# Designing a nanobody against a GIY-YIG domain-containing protein

The target is a GIY-YIG domain-containing protein from the Patescibacteria group.

Target sequence: MFYIYILKSKKDNNLYIGSTNNLKRRFFEHNEGGVYSTKDRRPLVLIYYEAYKSESDARHREHNLKLRSKALAQLRKRIVDSLNFNPPSRKS

Starting nanobody, numbered sequentially along the chain: QVQLVESGGGLVQAGGSLRLSCAASGSTLSIYFVGWYRQAPGKQRDFLAVITDDGSTSYADSVKGRFTISRDNAKNTAYLQMNSLKVEDTAVYYCAAFTFENILYRYWGQGTQVTVSS

Backbone model:
């Protein structure tokens, strides 16, 4: 399976959109600082993903969400509660 | 919930090998990612390796090719095989357990000392 995913930065409250063939590993890598574009935006919360059988379908979806403002805006209206998700921290 | 105990540390000569164990209790390790980290005195805790609950791995560049993470869910234990050890590998080594669903909430072991002599 091929995934598109949306992370929310708890630091800046902005989104990150990516794609991967291994969602669990990639989400971990983002939070360990192994991804240059998000290392300074940690911690990151996974708020949404889609799974595709086809890599090309996943890449097309990622492209549309990144480059077409209406595609992302329409998705945000469907995932309001997910966008506001604030998971508990280990540190108290 | 899950409690972790590291073992297998000690004194080893440079170029040698050690295998660390991370034994879990209180919960089955099969639902957790397991990570290995180390901390030398006066330094930040460094990531070394992770194994996901489904067996995928990722390694820090500094240990890639020398260290191998594995798990044995039947024994409720994860391992770090460390080969070609260097004096710079001297640190306290920790394992951590966490889930995909709550990746920021880490359960930590107490640590095991590894000392590499020249």
């Amino acid at each position: 399976m091929f995934y598109i995913y949306i992370l929310k930065s708890k630091k800046d409250n902005n989104l990150y959109i990516g794609s991967t063939n291994n969602l669990k590993r990639r989400f971990f890598e983002h939070n360990e600082g192994g991804v240059y574009s998000t290392k300074d935006r940690r911690p990151l919360v996974l708020i949404y993903y889609e799974a595709y059988k086809s890599e090309s379908d996943a890449r097309h979806r990622e492209h549309n969400l990144k480059l077409r403002s209406k595609a992302l805006a329409q998705l945000r209206k469907r995932i309001v509660d997910s966008l506001n998700f604030n998971p508990p921290s280990r540190k108290s | 919930q899950v409690q972790l105990v590291e073992s297998g540390g000690g004194l080893v000569q440079a170029g040698g090998s050690l295998r660390l164990s991370c034994a879990a209790s209180g919960s089955t390790l099969s639902i957790y990612f397991v990570g290995w980290y180390r901390q030398a005195p006066g330094k930040q805790r460094d990531f070394l390796a992770v194994i996901t609950d489904d067996g995928s791995t990722s390694y820090a560049d500094s240990v890639k090719g020398r260290f191998t993470i594995s798990r044995d869910n039947a024994k409720n234990t994860a391992y770090l095989q460390m080969n070609s050890l260097k004096v710079e590998d001297t640190a306290v080594y920790y394992c951590a357990a966490f889930t995909f669903e709550n990746i920021l909430y880490r359960y930590w072991g107490q640590g095991t000392q590894v000392t590499v002599s020249s």

Every structure and outcome here reflects a prediction model's view of the interface, and none is a laboratory measurement.

Step 1. With S58M/F100M/R106W, predicted affinity falls sharply from that of the starting design. The binder's S58 had hydrogen-bonded to target E29, its F100 had rested against target L23, K24, F27 and L46, and its R106 had formed a salt bridge with target E32. The new side chains cannot reproduce that polar chemistry, but the variant has no reliable placement and no one replacement can be blamed. The starting design remains the running best.

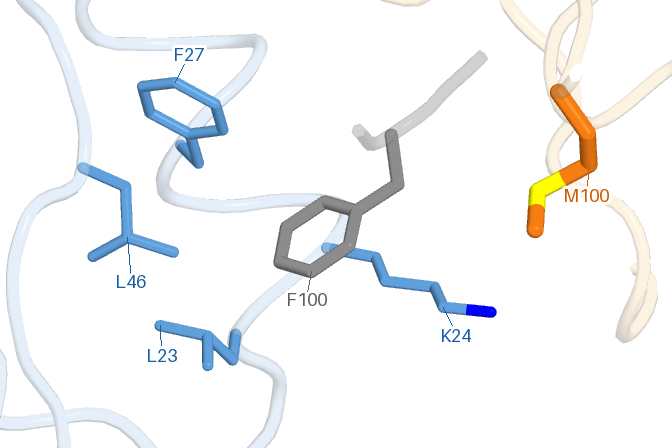
F100M on the earlier pose near target L23, K24, F27 and L46, with the old side chain gray, the new one orange and target residues blue. Only one of the repeated predictions is pictured each time, with dashes for its possible hydrogen bonds; some don't hold up in repeat predictions, and the text doesn't count them.

Step 2. F98I/L104V/Y107W is computed to be strongly unfavorable. In the binder's CDR3, F98 had lain against target F28 and L104 against target P43, while Y107 had no consistent partner. Shorter, branched side chains at 98 and 104 may fit less well, though with no dependable pose the effects cannot be separated.

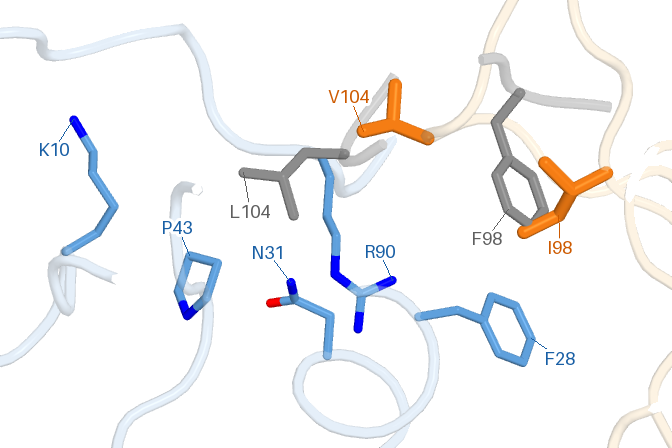
L104V and F98I, with target F28, N31, P43 and R90.

Step 3. Y105W alone is predicted to diminish binding greatly. The binder's Y105 had leaned on R90, near the target's C-terminus, and with tryptophan there the complex is no longer placed with confidence. The larger ring may be hard to accommodate in this part of CDR3.

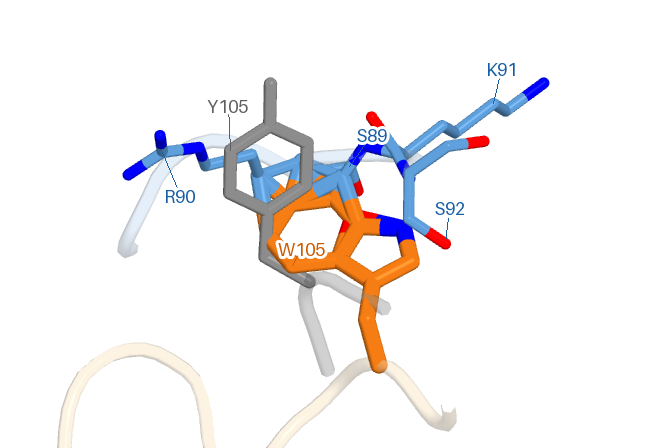
Y105W beside target residues S89 to S92.

Step 4. The modelled interface deteriorates with F33W/D53M. In the binder's CDR1, W33 keeps the contacts with target K24 and F28 and adds R25, but M53 loses the aspartate's salt bridge to K24 and finds no partner. The binder shifts, gaining contact with target G34 and hydrogen bonds to R25, while its F100 leaves target L23 and F27 and its Y37 no longer rests on E32. These mixed changes do not single out a cause.

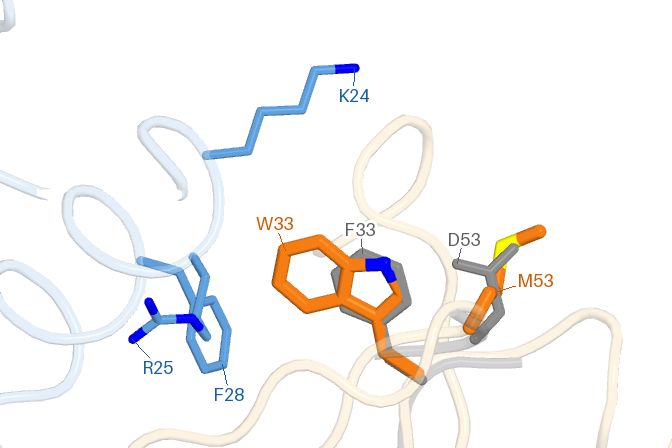
F33W and D53M near target K24, R25 and F28, with the old binder laid onto the new pose.

Step 5. Predicted affinity rises with I31K/F33W/L104R, which becomes the running best. The binder's W33 again spans target K24, R25 and F28. Its K31, like the isoleucine before it, has no steady partner, and its R104 trades contact with target P43 for a brush with K91. As the pose shifts, binder F47 and A60 reach target G34 and binder S56 hydrogen-bonds to R25. The broad tryptophan ring may help, although it is not tested alone. The salt bridge from binder D53 to K24 is lost here too, so it appears dispensable.

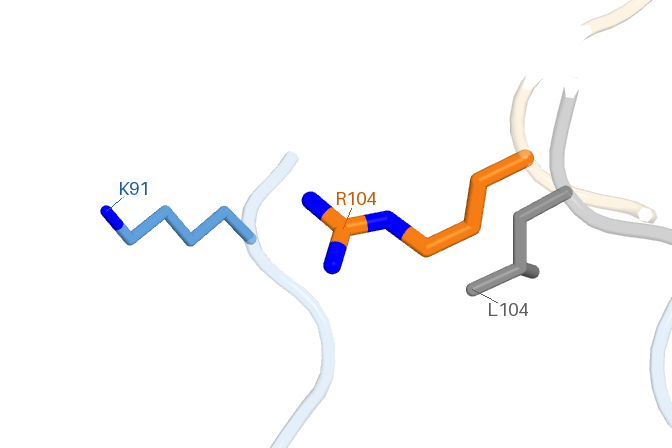
L104R near target K91, with the old binder laid onto the new pose.

Step 6. R106Y is expected to reduce affinity substantially. The binder's Y106 can hydrogen-bond to target E32, but the salt bridge is gone. Removing a positive charge from beside target R90 does not make up for it, nor does renewed contact between binder Y37 and E32. This suggests that E32 needs a charged partner at this position.

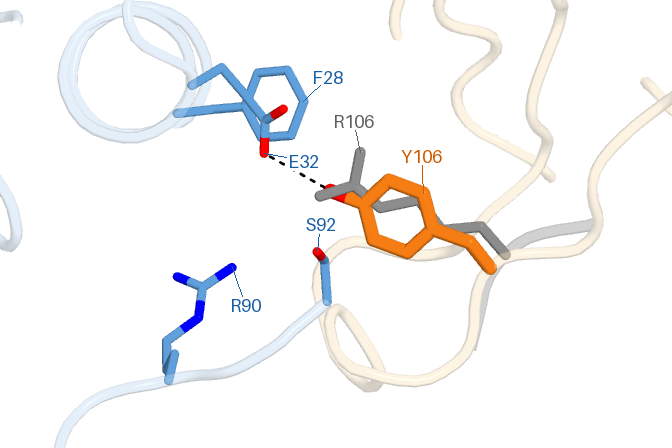
R106Y among target F28, E32, R90 and S92.

Step 7. D54E leaves predicted affinity essentially unchanged, and the running best stays. The binder's D54 only grazed target N22, and the longer glutamate makes no lasting contact. This CDR2 position seems to contribute little.

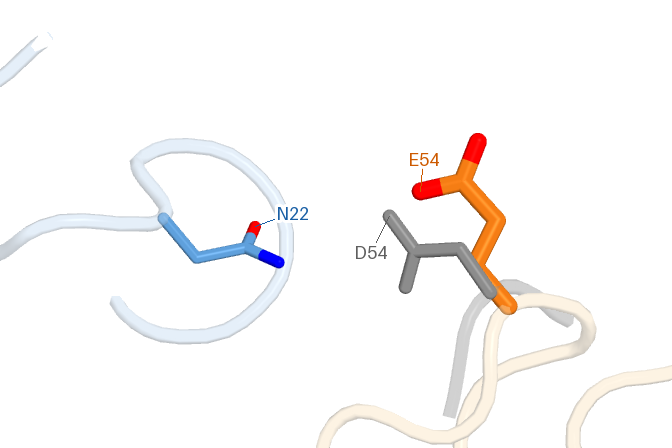
D54E next to target N22.

Step 8. A large drop in predicted affinity follows W33I/S56Q/R104D, and the model finds no trustworthy pose. The binder gives up the ring that covered target K24, R25 and F28, and the serine that hydrogen-bonded to N22 and R25. An aspartate near target R90 and K91 looks sensible on charge alone, but any benefit is hidden in this combination.

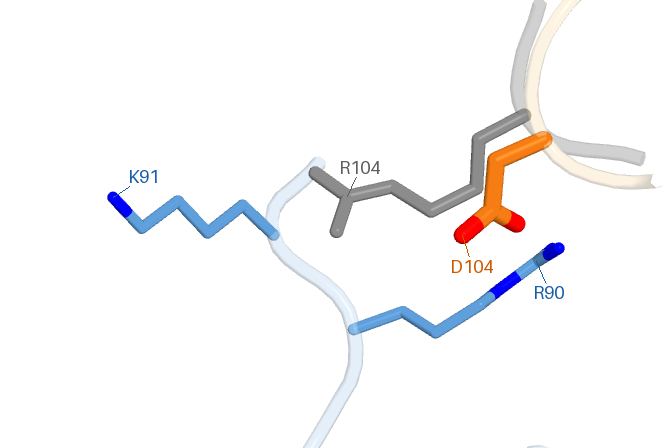
R104D on the earlier pose, near target R90 and K91.

Step 9. On its own, S58L is computed to be highly unfavorable. The binder's S58 had sat against target R25 and E29 and hydrogen-bonded to both, whereas the leucine variant cannot be positioned reliably. Leucine is bulkier and lacks the hydroxyl, so either crowding or lost hydrogen bonds could be responsible.

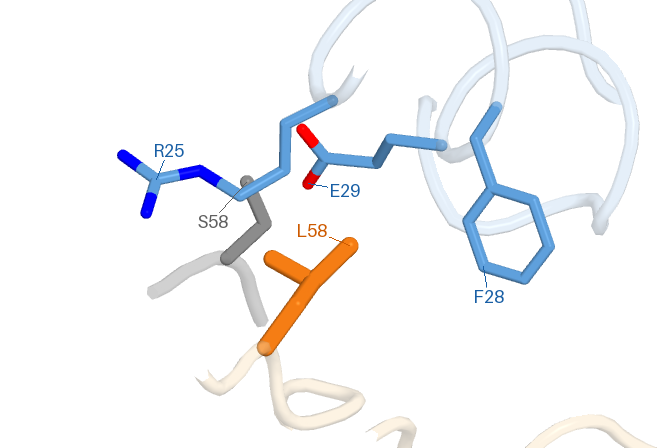
S58L facing target R25, F28 and E29.

Step 10. W33Y/F100Y is predicted to diminish binding. The binder's Y100 touches target K24 as the phenylalanine did, but Y33 only skims K24 and lets go of R25 and F28. The contacts point to position 33 as the likelier cause, with tyrosine apparently unable to cover the helix as tryptophan does.

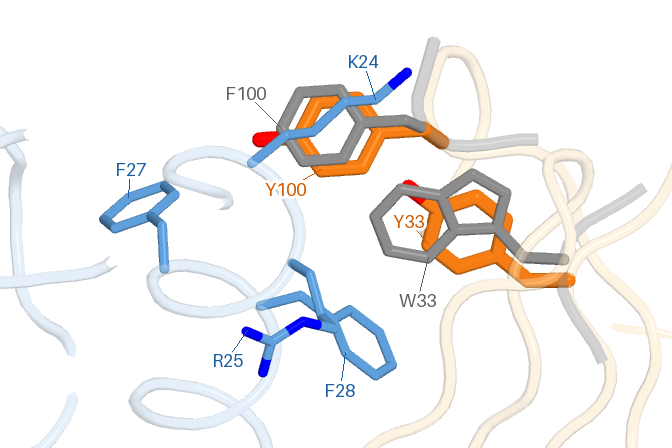
W33Y and F100Y against target K24, R25, F27 and F28.

Step 11. The modelled interface improves with Y59P, and this replacement joins the running best. The binder's Y59 had only light contact with target E29 and G34, and proline has no steady contact, so the gain seems indirect. Binder Y37, F47 and V50 now settle against target E32, E29 and R25 respectively, and binder D61 no longer sits close to the like-charged E29. Removing the ring or restricting the backbone may let the neighboring surface seat better.

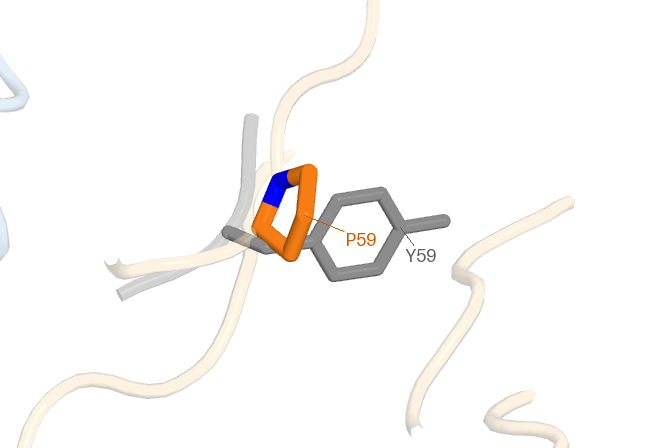
Y59P, with no target residue near enough to be drawn.

Step 12. Y105F is computed to be roughly neutral and is not kept. In the current pose neither ring makes consistent contact with the target, so the binder's hydroxyl here appears unnecessary. Unlike the tryptophan in step 3, phenylalanine adds no bulk.

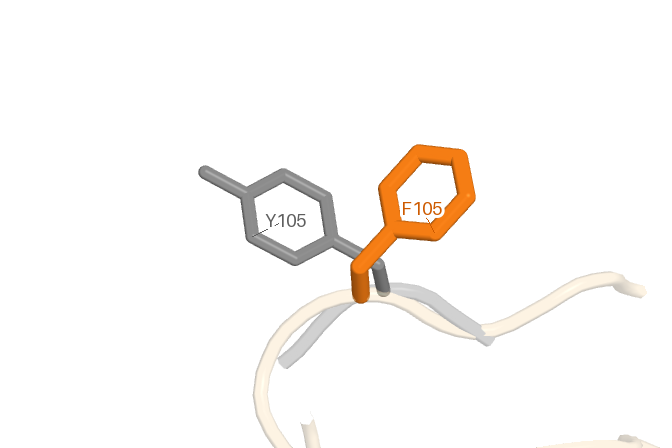
Y105F, with no target residue within drawing range.

Step 13. Predicted affinity falls steeply with T57E/S58Y/R106V, and no credible pose emerges. The binder's T57 had just reached target R25, its S58 had hydrogen-bonded to E29, and its R106 had paired with E32. The variant repeats two features that fared badly alone, a large residue at 58 and no charge at 106, so it says little about E57.

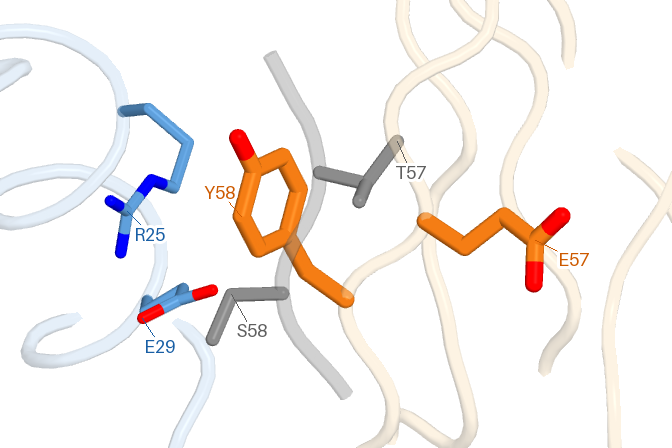
S58Y and T57E near target R25 and E29.

Step 14. S56E/F98W is expected to reduce affinity. The binder's E56 keeps a hydrogen bond to target N22 and forms a salt bridge with R25, while W98 stays on F28. However, binder F47 loses target E29 and binder V50 loses R25, both contacts gained in step 11. One or both larger side chains may hold the surfaces apart, a cost that a new salt bridge need not repay.

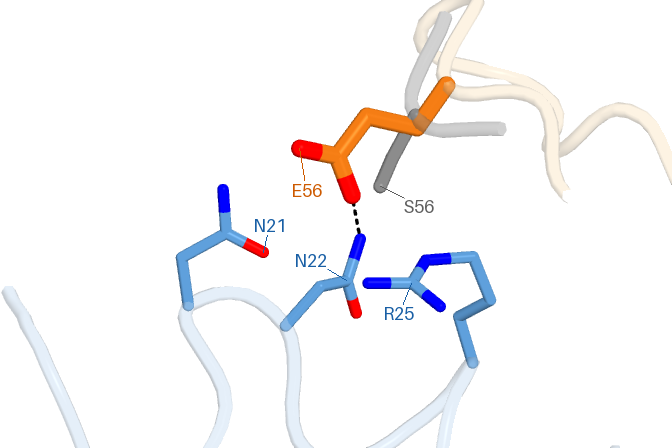
S56E beside target N21, N22 and R25.

Step 15. With W33F/N102R/R104L, the modelled interface deteriorates markedly. The binder's F33 keeps target K24 and F28 but loses R25, its R102 has no regular partner, and its L104 brushes N31 and R90. The pose shifts, restoring the salt bridge from binder D53 to K24 and the contacts of F100 with F27 and L46. Meanwhile binder F47 leaves target E29 and G34, and V50 leaves R25. Undoing two replacements from step 5 thus recovers part of the starting arrangement, which seems the poorer one.

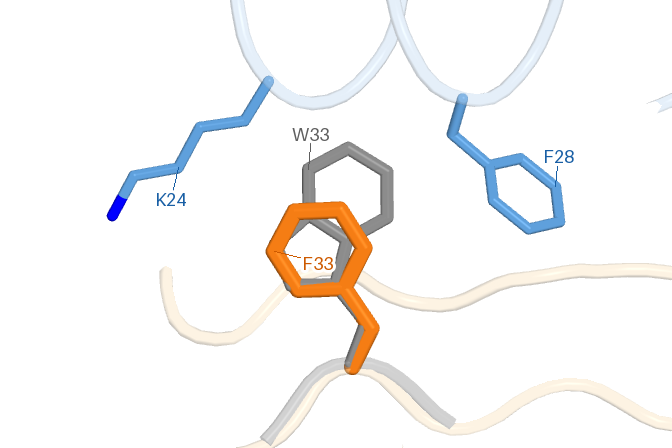
W33F near target K24 and F28, with the old binder laid onto the new pose.

Step 16. T57P/S58G is predicted to boost binding and becomes the running best. The binder's P57 accepts a backbone hydrogen bond from target R25, which threonine had hardly reached. G58 gives up the hydrogen bond to E29 and touches R25 and E29 only lightly. The credit belongs to the pair, but the result suggests that the earlier trouble at 58 came from bulk more than from losing the hydroxyl.

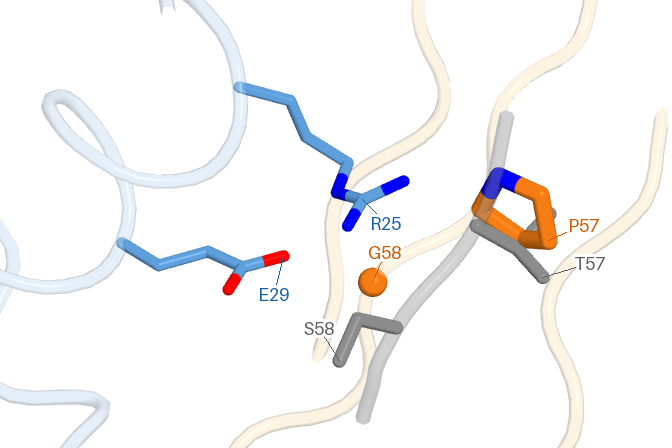
S58G and T57P alongside target R25 and E29.

Step 17. W33Y/T52D/R106Y is computed to be very unfavorable. The binder's Y33 makes only glancing contact with target K24 and R25, and its D52 swaps contact with R25 for a hydrogen bond to N22. Its Y106 stays on target F28 but reduces the salt bridge with E32 to a hydrogen bond. The changes at 33 and 106 echo steps 10 and 6, leaving the effect of D52 unresolved.

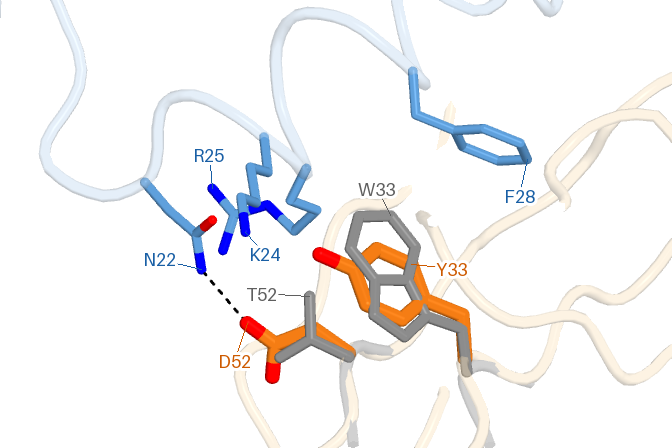
W33Y and T52D with target N22, K24, R25 and F28.

Step 18. Predicted affinity holds about level with D54G/S56N, which is not carried forward. The binder's N56 preserves the hydrogen bonds to target N22 and R25 and lies more closely against both, while G54 drops a marginal contact with N22. A compact polar side chain seems sufficient at 56.

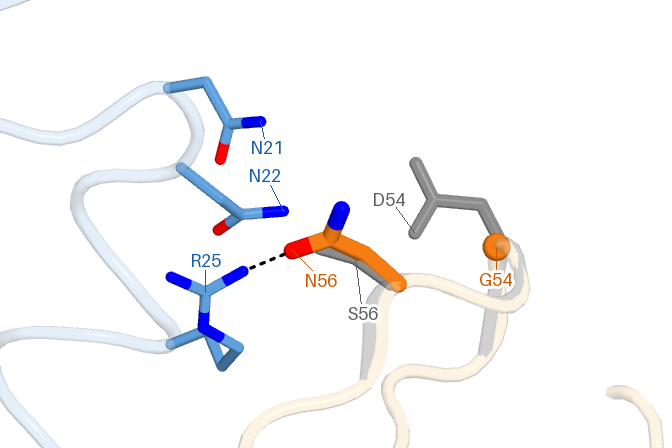
S56N and D54G near target N21, N22 and R25.

Step 19. F98M makes no appreciable difference to predicted binding, so the running best keeps F98. The binder's methionine rests on target F28 as the phenylalanine did, suggesting that this contact needs a well-fitting hydrophobic side chain but not necessarily a ring.

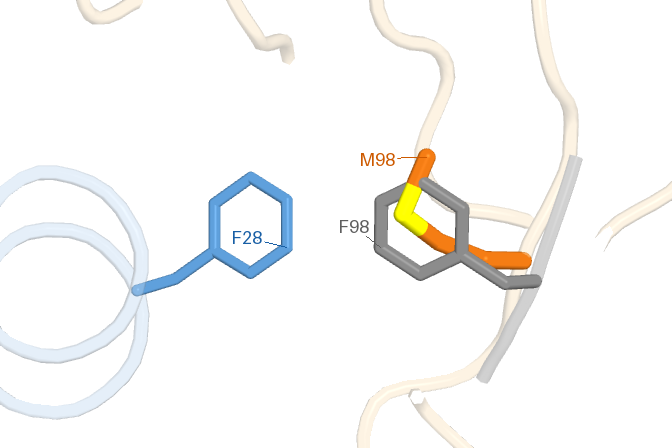
F98M against target F28.

The overall best is the design from step 16, carrying I31K/F33W/T57P/S58G/Y59P/L104R. Its interface is modelled with confidence, and its predicted affinity is far above that of the starting design.

Final sequence: QVQLVESGGGLVQAGGSLRLSCAASGSTLSKYWVGWYRQAPGKQRDFLAVITDDGSPGPADSVKGRFTISRDNAKNTAYLQMNSLKVEDTAVYYCAAFTFENIRYRYWGQGTQVTVSS

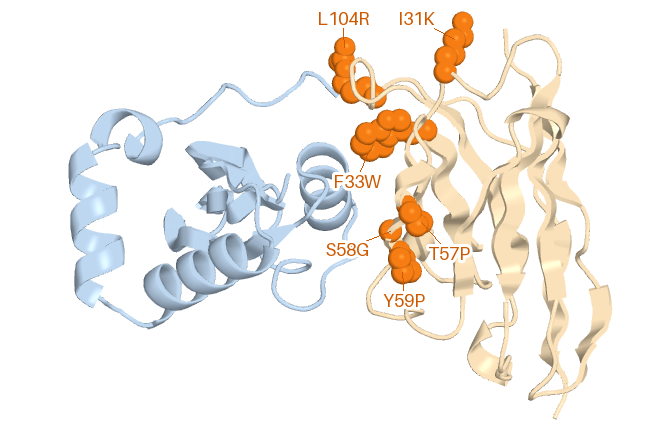
The whole final complex, with the target pale blue, the binder pale orange and the side chains that differ from the start as orange spheres.

The predictions favor a binder that covers the target's helical face from K24 to E32. Target F28 is the hydrophobic center, surrounded by binder W33, F47, V50, F98, I103 and R106, while binder F100 lies against K24 and F27. Tryptophan is the favored residue at 33, where it also reaches R25, although it was only ever changed alongside other positions. Position 98 accepts phenylalanine or methionine.

The polar contacts flank this center. Target E32 is best served by a salt bridge from binder R106, accompanied by a hydrogen bond from Y37. Target N22 and R25 suit a small hydrogen-bonding residue at binder 56, either serine or asparagine. The models favor proline, glycine and proline at 57 to 59, with the backbone at 57 bonding to R25. Beyond the helix, binder F47 and A60 to S62 meet the target loop from G34 to Y36, though these framework residues were never varied.

The predictions argue against bulk at binder 58, tryptophan at 105 and loss of the charge at 106, and less directly against smaller residues at 33. Position 54 and the hydroxyl at 105 appear to matter little. Across these designs, a close fit along the target's helix is favored over extra salt bridges to K24 or R25 that come at the expense of that fit.